# Fitting an antibody to a Pedobacter ACT domain protein

A surface that mixes oily and charged side chains sets a binder two tasks at once. It must cover the hydrophobic groups closely, and it must give any charge it buries a partner to replace the water lost. The site considered here, on an ACT domain-containing protein from Pedobacter, is such a surface, with aromatic and aliphatic strand residues lying among arginines and aspartates.

Target sequence: MSRYITIISTIIESGSDTGLIALAAAGLQDISEWSIDLEDCDKVIRIVSAKDISNEFCEKLALFGIKASVMQIFDDRYHLM

The binder is an antibody Fv, with this starting sequence: VH: QVQLVQSGAEVKKPGASVKVSCKASGYDFDDLVVHWVRQAPGQGLEWMGETFQLIDFETYNEKFKGKATMTRDTSTSTAYMELSSLRSEDTAVYYCTITIVNDDEGVYWGQGTLVTVSS VL: DIVMTQTPLSLSVTPGQPASISCRSSQSLLADNGNTWLEWYLQKPGQSPKLLIYKVSNRFSGVPDRFSGSGSGTDFTLKISRVEAEDVGVYYCFQATGSSSTFGQGTKLEIK

Folding the sequences together gives this model.
């Protein structure tokens, strides 16, 4: 019922990393949409989900060798968590 | 203190488009969540959608997808809401309202813009 | 979408008497983080809506203490302990849970 917007910074070394990010996102049922800003120096990922999936997502990326950290999480009323 | 000033009333014919503006002042525009709300004459309030500039994020009420387009111009601290294919039932007062990120009491309303759609 | 149902839709009150407005949601408004994003607005005649109550029971700054909000889950109430002439207008409950926000139908308060 809730909505979370999770902002994640990443270290991306090649174009193939975006495919791995898509795979990690597809593996989580609670994600309704996501995007990545490849022109940003932090390669920021924005995830919209029904639950706080920040830890699970970063763990999946770590399994693929992608370093990531959570920058911000906004709840339904855009409060920082 | 934040102030929201909306564009003036509009009279349109069915099938036309209208673009309502909402200029915000007194706060960093990036930290404002801009909502649009409509109120038909004698009717209640209807939430249309929201935009959040800081993370380039928007959500539309499903009823208004394909009908309303919410945009913004950071250089002028102005939000816009455009309605297409206007019908008589689109006659309403359109409000912009903002919430300030991470501030429960940062809630402000524009004065409203009357859009009249008539032959 | 979460449907917000207000009762009554119209209310006529003698000055100095209490008033109570109910709002029911079609789904629980309790978020996973424990917040309940339920608000009350008053729209006075000819004016933009104004926030009265946020997060169920918190009065917005400057709102008189005769206004109070309560409730949880799906059932919420706005109470006015002693109605005054300036309280005339339409009261709306509003929820901001999930991807779509919704207003109740409104309750028109008049002075008898």
């Amino acid at each position: 019922m809730s909505r979370y917007i999770t902002i994640i910074s990443t270290i991306i070394e090649s174009g193939s990393d975006t495919g791995l990010i898509a795979l990690a996102a597809a593996g989580l049922q609670d994600i309704s949409e996501w995007s990545i800003d490849l022109e940003d120096c932090d390669k920021v990922i924005r995830i919209v989900s029904a639950k706080d999936i920040s830890n699970e997502f970063c763990e999946k990326l770590a399994l693929f060798g992608i370093k990531a950290s959570v920058m911000q999480i906004f709840d339904d009323r855009y409060h920082l968590m | 203190q934040v102030q929201l000033v909306q564009s003036g009333a509009e009279v349109k014919k069915p099938g036309a488009s209208v673009k309502v503006s909402c200029k915000a002042s007194g706060y960093d525009f990036d930290d404002l969540v801009v909502h649009w709300v409509r109120q038909a004459p004698g009717q209640g309030l209807e939430w249309m959608g929201e935009t959040f500039q800081l993370i380039d994020f928007e959500t539309y009420n499903e009823k208004f997808k394909g009908k309303a387009t919410m945009t913004r111009d950071t250089s002028t601290s102005t939000a816009y809401m455009e309605l297409s294919s206007l019908r008589s039932e689109d006659t309403a007062v359109y409000y912009c309202t903002i919430t300030i990120v991470n501030d429960d009491e940062g809630v402000y309303w524009g004065q409203g813009t009357l859009v009249t759609v008539s032959s | 979408d979460i449907v917000m149902t207000q009762t009554p839709l119209s209310l006529s009150v003698t000055p100095g008497q209490p008033a109570s407005i109910s709002c029911r949601s079609s789904q629980s408004l309790l978020a996973d983080n424990g917040n309940t994003w339920l608000e009350w607005y008053l729209q006075k005649p000819g004016q933009s809506p104004k926030l009265l109550i946020y997060k169920v029971s918190n009065r917005f700054s400057g709102v008189p203490d005769r206004f109070s909000g309560s409730g949880s889950g799906t059932d919420f109430t706005l109470k006015i302990s002693r109605v005054e002439a300036e309280d005339v207008g339409v009261y709306y409950c509003f929820q901001a849970t999930g991807s779509s926000s919704t207003f109740g139908q409104g309750t028109k308060l008049e002075i008898k």

All structures and binding outcomes here come from computation, and none has been measured. Binder residues are marked HC for the heavy chain or LC for the light chain, and unmarked residues belong to the target. Numbering runs sequentially along each chain and follows no antibody scheme. Each step applies one or more swaps to the incumbent, the best design so far.

## Step 1: LC D32L + LC W37S

Both positions lie in CDR-L1. LC D32 rests against target S2 and forms a backbone hydrogen bond with it, while LC W37 lies against D76, R77 and H79. As long as these swaps are included, the binder is predicted to fall far short of the incumbent.

No reliable pose emerges, so the new contacts are unknown. Trading a broad indole for serine probably removes useful surface, but either swap could be responsible.

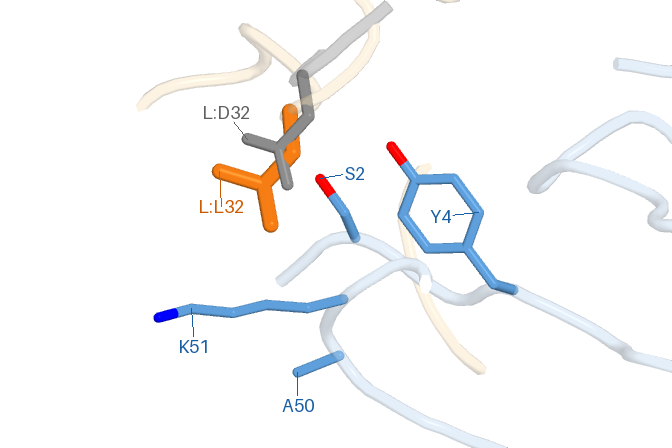
LC D32L near target S2, Y4, A50 and K51, with the old side chain in gray, the new one in orange and target residues in blue. In every panel, a dashed line is a polar contact in that particular model; the text follows the consensus of the predictions, so the two can differ.

## Step 2: HC E50N

HC E50, in CDR-H2, forms a salt bridge with target R3, and it both touches and hydrogen-bonds to Y78. For the HC E50N variant, the predicted strength of binding shrinks sharply.

The complex is too uncertain to interpret. Asparagine is neutral and shorter than glutamate, so it cannot keep the salt bridge and may not reach Y78.

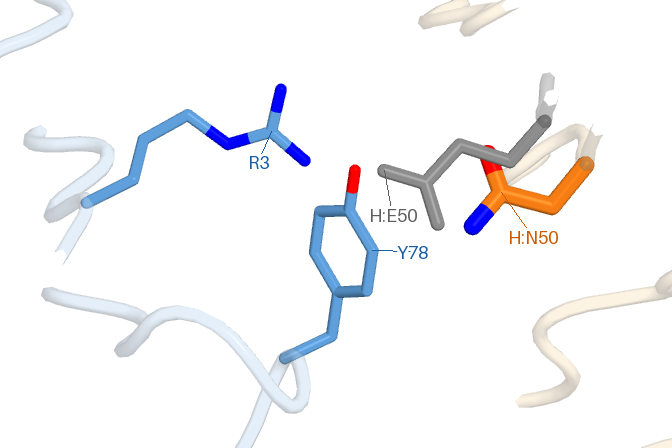
HC E50N with target R3 and Y78.

## Step 3: HC G106A

HC G106, in CDR-H3, has no lasting contact with the target. With alanine tried here, binding holds about steady, per model.

The alanine makes no consistent contact either. Its methyl group seems to be tolerated without adding anything in this setting, and the starting design remains the incumbent.

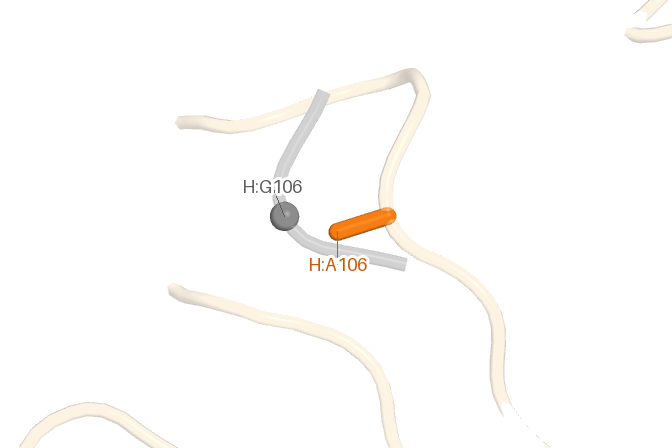
HC G106A, with no target residue near enough to be drawn.

## Step 4: LC E39V

LC E39, in CDR-L1, forms a salt bridge with target R77. In the LC E39V variant, the binder's modelled hold on the target is weaker.

There is no trustworthy pose to inspect. Valine cannot pair with arginine, so the likely cost is leaving R77 without its countercharge.

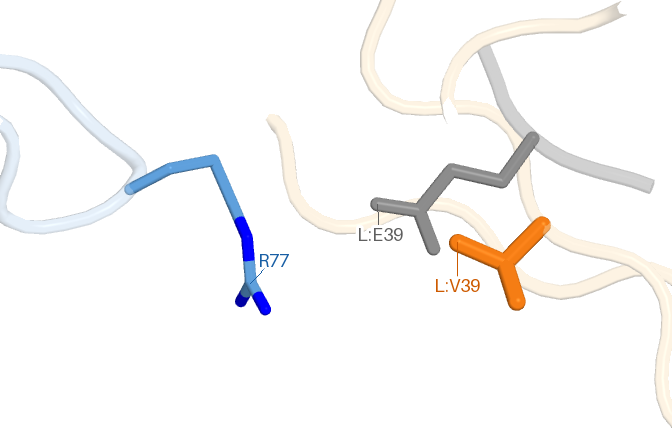
LC E39V with target R77.

## Step 5: HC E50D

This swap keeps the charge of HC E50, the partner of target R3 and Y78, and shortens its side chain by a methylene group. HC E50D is expected to weaken binding greatly.

The binder cannot be placed with confidence. Since asparagine and aspartate both fare badly, charge alone appears insufficient, and the position probably needs the reach of glutamate.

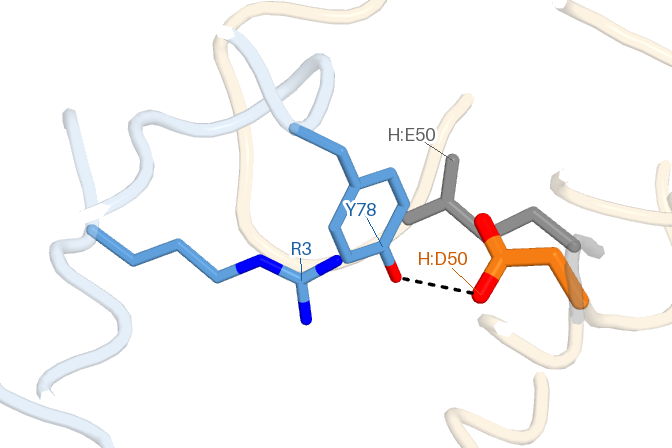
HC E50D with target R3 and Y78.

## Step 6: HC F52L + HC D56N

In CDR-H2, HC F52 sits against target F74 and Y78, and HC D56 only grazes R46. As long as this pair is included, the binder is predicted to outbind the incumbent, and both swaps are carried forward.

HC L52 keeps the contact with Y78 but gives up F74, while HC N56 brushes D37 and R46. Elsewhere, HC N102 gains a hydrogen bond to H79, HC T59 loses its bond to R3, and LC Q27 leaves M1. Leucine may fit more easily, or a neutral amide may sit better than an acid near D37. Neither swap is tested alone, so the credit belongs to the pair.

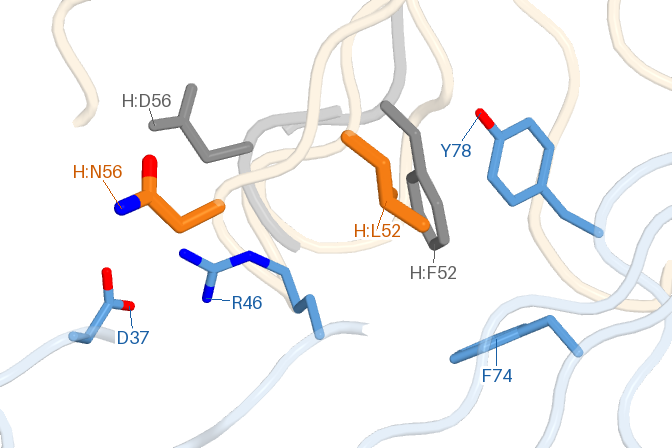
HC F52L + HC D56N with target D37, R46, F74 and Y78.

## Step 7: HC I55E

HC I55, in CDR-H2, nestles against target I7 and F74 and makes a backbone hydrogen bond to R46. For the HC I55E variant, the computed strength of binding shrinks by a wide margin.

No dependable pose is found. Although R46 is nearby, the isoleucine side chain faces hydrophobic residues, where a carboxylate would probably pay heavily for shedding its water.

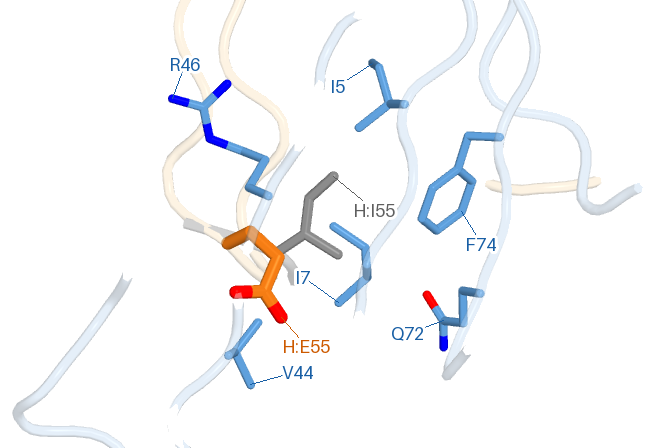
HC I55E among target I5, I7, V44, R46, Q72 and F74.

## Step 8: LC W37Y + LC A96G

LC W37 covers target D76, R77 and H79, and LC A96 in CDR-L3 lightly touches D76 and R77. With both swaps tried together, binding drops steeply, per model.

The resulting contacts cannot be assigned. Both side chains become smaller beside the same stretch of target, which may leave it poorly supported, though their effects cannot be separated.

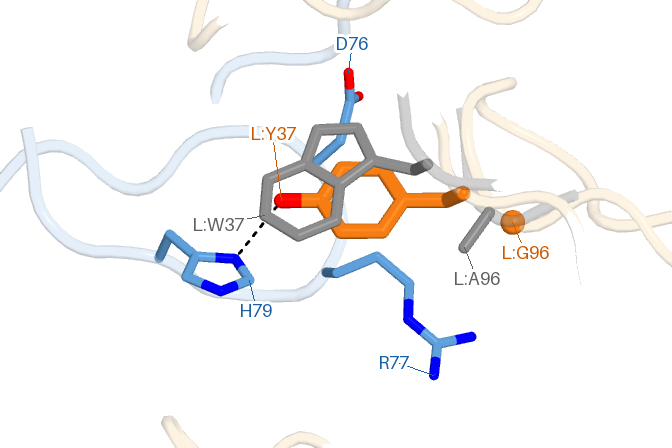
LC W37Y + LC A96G with target D76, R77 and H79.

## Step 9: HC G106A

The swap from step 3 now meets an incumbent carrying HC F52L + HC D56N, in which HC G106 still has no stable target contact. In this HC G106A variant, the binder's predicted hold is stronger, and it becomes the incumbent.

HC A106 just reaches R77, and HC N102 loses its hydrogen bond to H79. These contacts hardly explain the gain. Alanine may restrain the loop in a way that helps only alongside the earlier swaps, so an outcome in one background need not transfer to another.

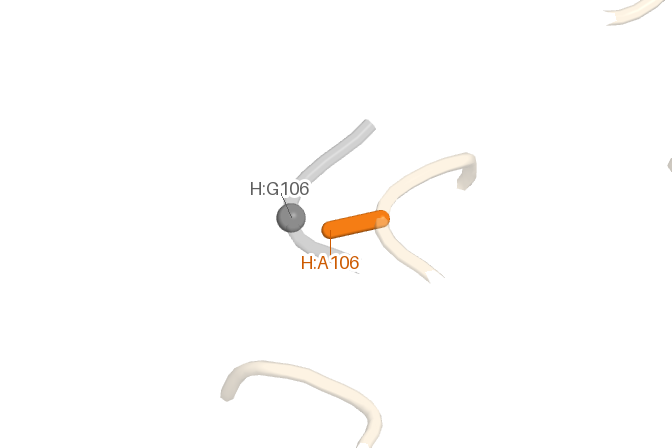
HC G106A in close-up, with no target residue within drawing range.

## Step 10: LC A31S

LC A31, in CDR-L1, makes glancing contact with target M1, S2 and D76. LC A31S is expected to weaken binding.

Serine skims the same residues, and LC D32 gains a hydrogen bond to S2, so the contacts do not account for the loss. The added hydroxyl may be partly buried without a good partner.

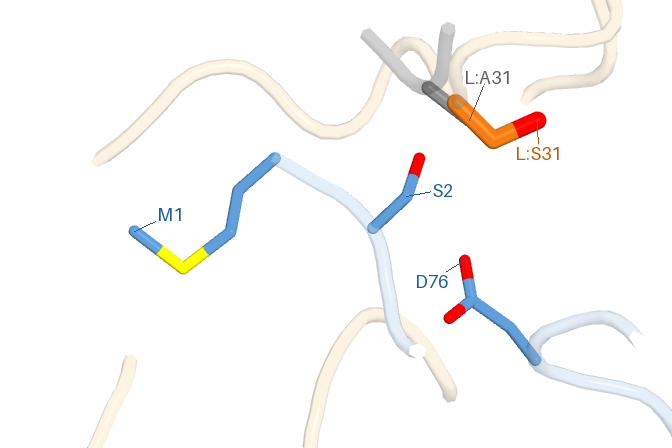
LC A31S with target M1, S2 and D76.

## Step 11: LC S99F

LC S99, in CDR-L3, has only a faint contact with target R3. As long as LC S99F is included, the binder is predicted to outbind the incumbent, and the swap is kept.

The phenylalanine lies against R3, V48, S49 and A50. Its ring probably covers surface that serine is too small to reach, and it does so without displacing contacts elsewhere.

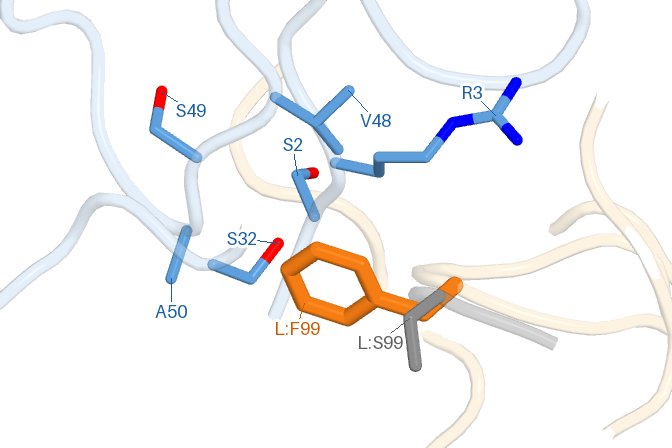
LC S99F with target S2, R3, S32, V48, S49 and A50.

## Step 12: HC L54G

HC L54, in CDR-H2, only brushes target F74. For the HC L54G variant, the predicted strength of binding shrinks severely.

Glycine makes no lasting contact, and HC N56 loses a backbone hydrogen bond to R46. HC L52 meets F74, and hydrogen bonds form from HC T59 to R3 and from HC N102 to H79, evidently without compensating. Glycine's flexibility may unsettle the loop, which would explain why a residue with so little direct contact matters.

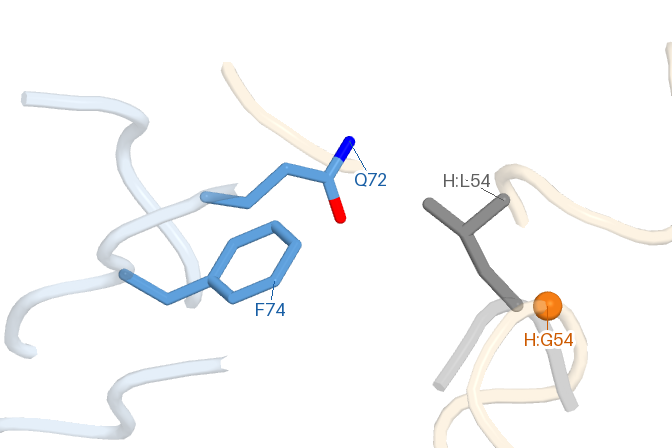
HC L54G with target Q72 and F74.

## Step 13: HC I55W

This swap puts a large aromatic group in place of HC I55, which contacts target I7 and F74 and bonds through its backbone to R46. With tryptophan tried here, binding drops, per model.

HC W55 retains those interactions, reaches V44, M71 and Q72, and hydrogen-bonds to Q72. HC L52 meets F74, HC T59 and the LC G98 backbone bond to R3, and LC D32 loses its packing against Y4. A longer list of contacts need not mean a better fit. Together with step 7, this suggests that the position prefers a hydrophobic group of moderate size.

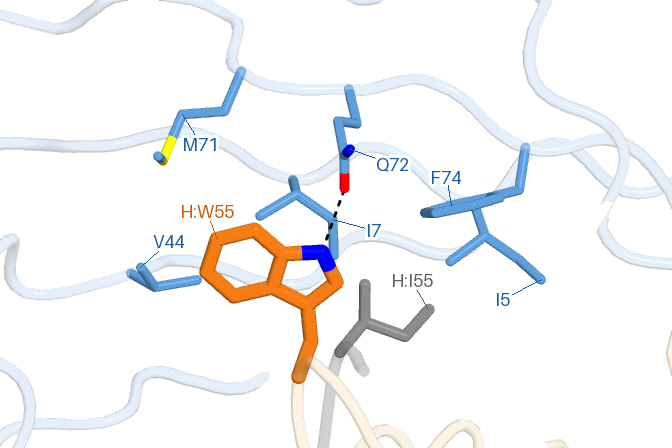
HC I55W among target I5, I7, V44, M71, Q72 and F74.

## Step 14: HC N102L + LC F99I

HC N102, in CDR-H3, pairs backbone to backbone with target Y78, touches L80 and hydrogen-bonds to the L80 backbone. LC F99 covers R3, V48, S49 and A50. In the double variant, the binder's modelled hold is much weaker.

HC L102 touches H79 in place of the former partners, and LC I99 exchanges A50 for S32. HC I55 shifts from I7 to Y78, and LC G98 loses its backbone bond to D76. Target E33 gains a hydrogen bond from HC T59 and a salt bridge with HC K65. Such scattered changes suggest that the binder settles differently, although neither swap can be blamed alone.

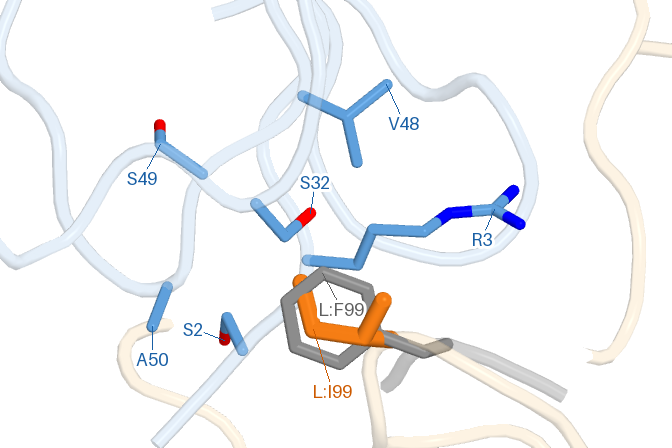
LC F99I with target S2, R3, S32, V48, S49 and A50.

## Step 15: LC D32R + LC W37Y

In the incumbent, LC D32 touches target M1, S2 and Y4, with a backbone hydrogen bond to S2 and a further bond to Y4. LC W37 spans D76, R77 and H79. The pair of swaps is expected to weaken binding.

LC R32 stays against S2 and Y4 but loses M1 and the Y4 hydrogen bond, and its positive charge lies near K51. LC Y37 no longer reaches H79, while LC A31 and LC N33 settle against D76 and D75 respectively. Charge repulsion and the smaller ring are both plausible costs.

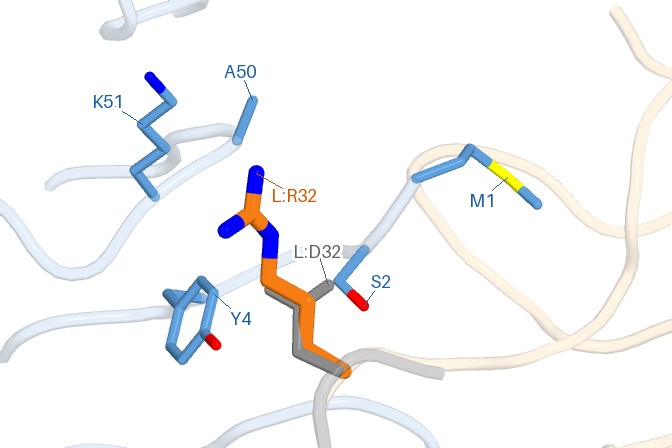
LC D32R with target M1, S2, Y4, A50 and K51.

## Step 16: LC F94L + LC G98F

In CDR-L3, LC F94 grazes target R77, and LC G98 makes a backbone hydrogen bond to D76. As long as these swaps are included, the binder is predicted to trail the incumbent badly.

LC L94 has no stable contact, and LC F98 lies against M1 and S2 without the bond to D76. LC N33 and LC W37 now hydrogen-bond to D76, but LC D32 loses its backbone bond to S2, and LC F99 leaves S49 and A50. A bulky ring replacing glycine may distort the loop, and the loss of LC F94 could also contribute.

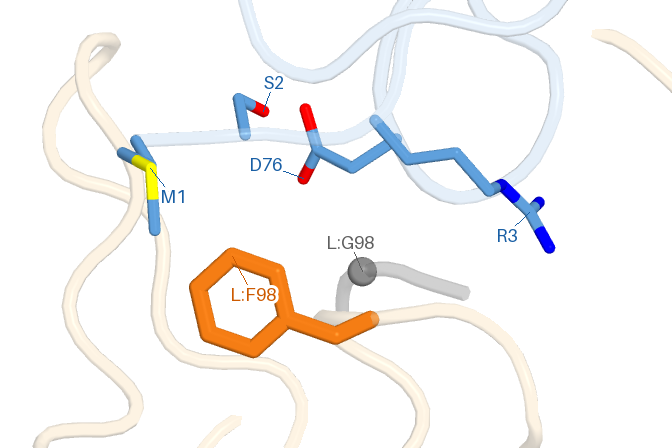
LC G98F with target M1, S2, R3 and D76.

## The resulting design

The best design is the incumbent from step 11, which carries HC F52L + HC D56N + HC G106A + LC S99F. It is predicted to bind far better than the start, and its interface is modelled with moderate confidence.

Final sequence: VH: QVQLVQSGAEVKKPGASVKVSCKASGYDFDDLVVHWVRQAPGQGLEWMGETLQLINFETYNEKFKGKATMTRDTSTSTAYMELSSLRSEDTAVYYCTITIVNDDEAVYWGQGTLVTVSS VL: DIVMTQTPLSLSVTPGQPASISCRSSQSLLADNGNTWLEWYLQKPGQSPKLLIYKVSNRFSGVPDRFSGSGSGTDFTLKISRVEAEDVGVYYCFQATGFSSTFGQGTKLEIK

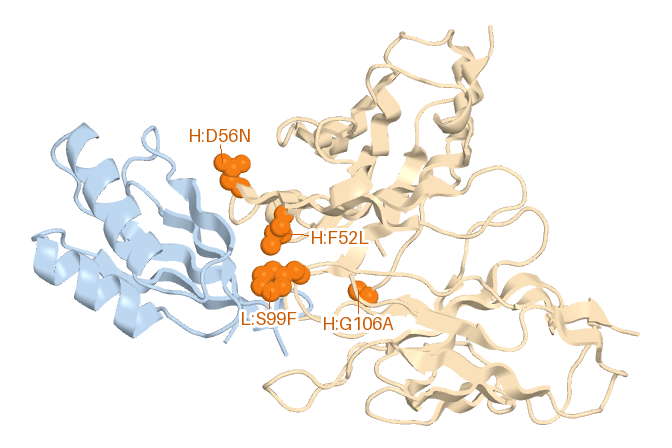
The whole final complex, with the target in pale blue, the binder in pale orange and side chains that differ from the start as orange spheres.

## What this target wants from a binder

The predictions favor acidic partners for the target's arginines: glutamate at HC 50 for R3 and Y78, and glutamate at LC 39 for R77. At HC 50, even the shorter acid is a poor substitute.

On the hydrophobic surface, they favor side chains sized to their sites. Isoleucine at HC 55 suits I7 and F74, and phenylalanine at LC 99 suits the patch formed by R3, V48, S49 and A50. HC V33, HC L52 and HC F57 surround Y78, though HC V33 and HC F57 are never varied. Tryptophan at LC 37 covers D76, R77 and H79, and aspartate at LC 32 engages the target's N-terminus. Support for these last two, and for the hydrogen bonds of HC N102 and LC G98, comes only from combined swaps.

Loop shape appears to matter too. The predictions favor keeping HC L54 and LC A31, and adding HC A106 once HC L52 and HC N56 are present. They argue against removing the salt bridges, placing an acid or a very bulky ring at HC 55, and introducing glycine at HC 54.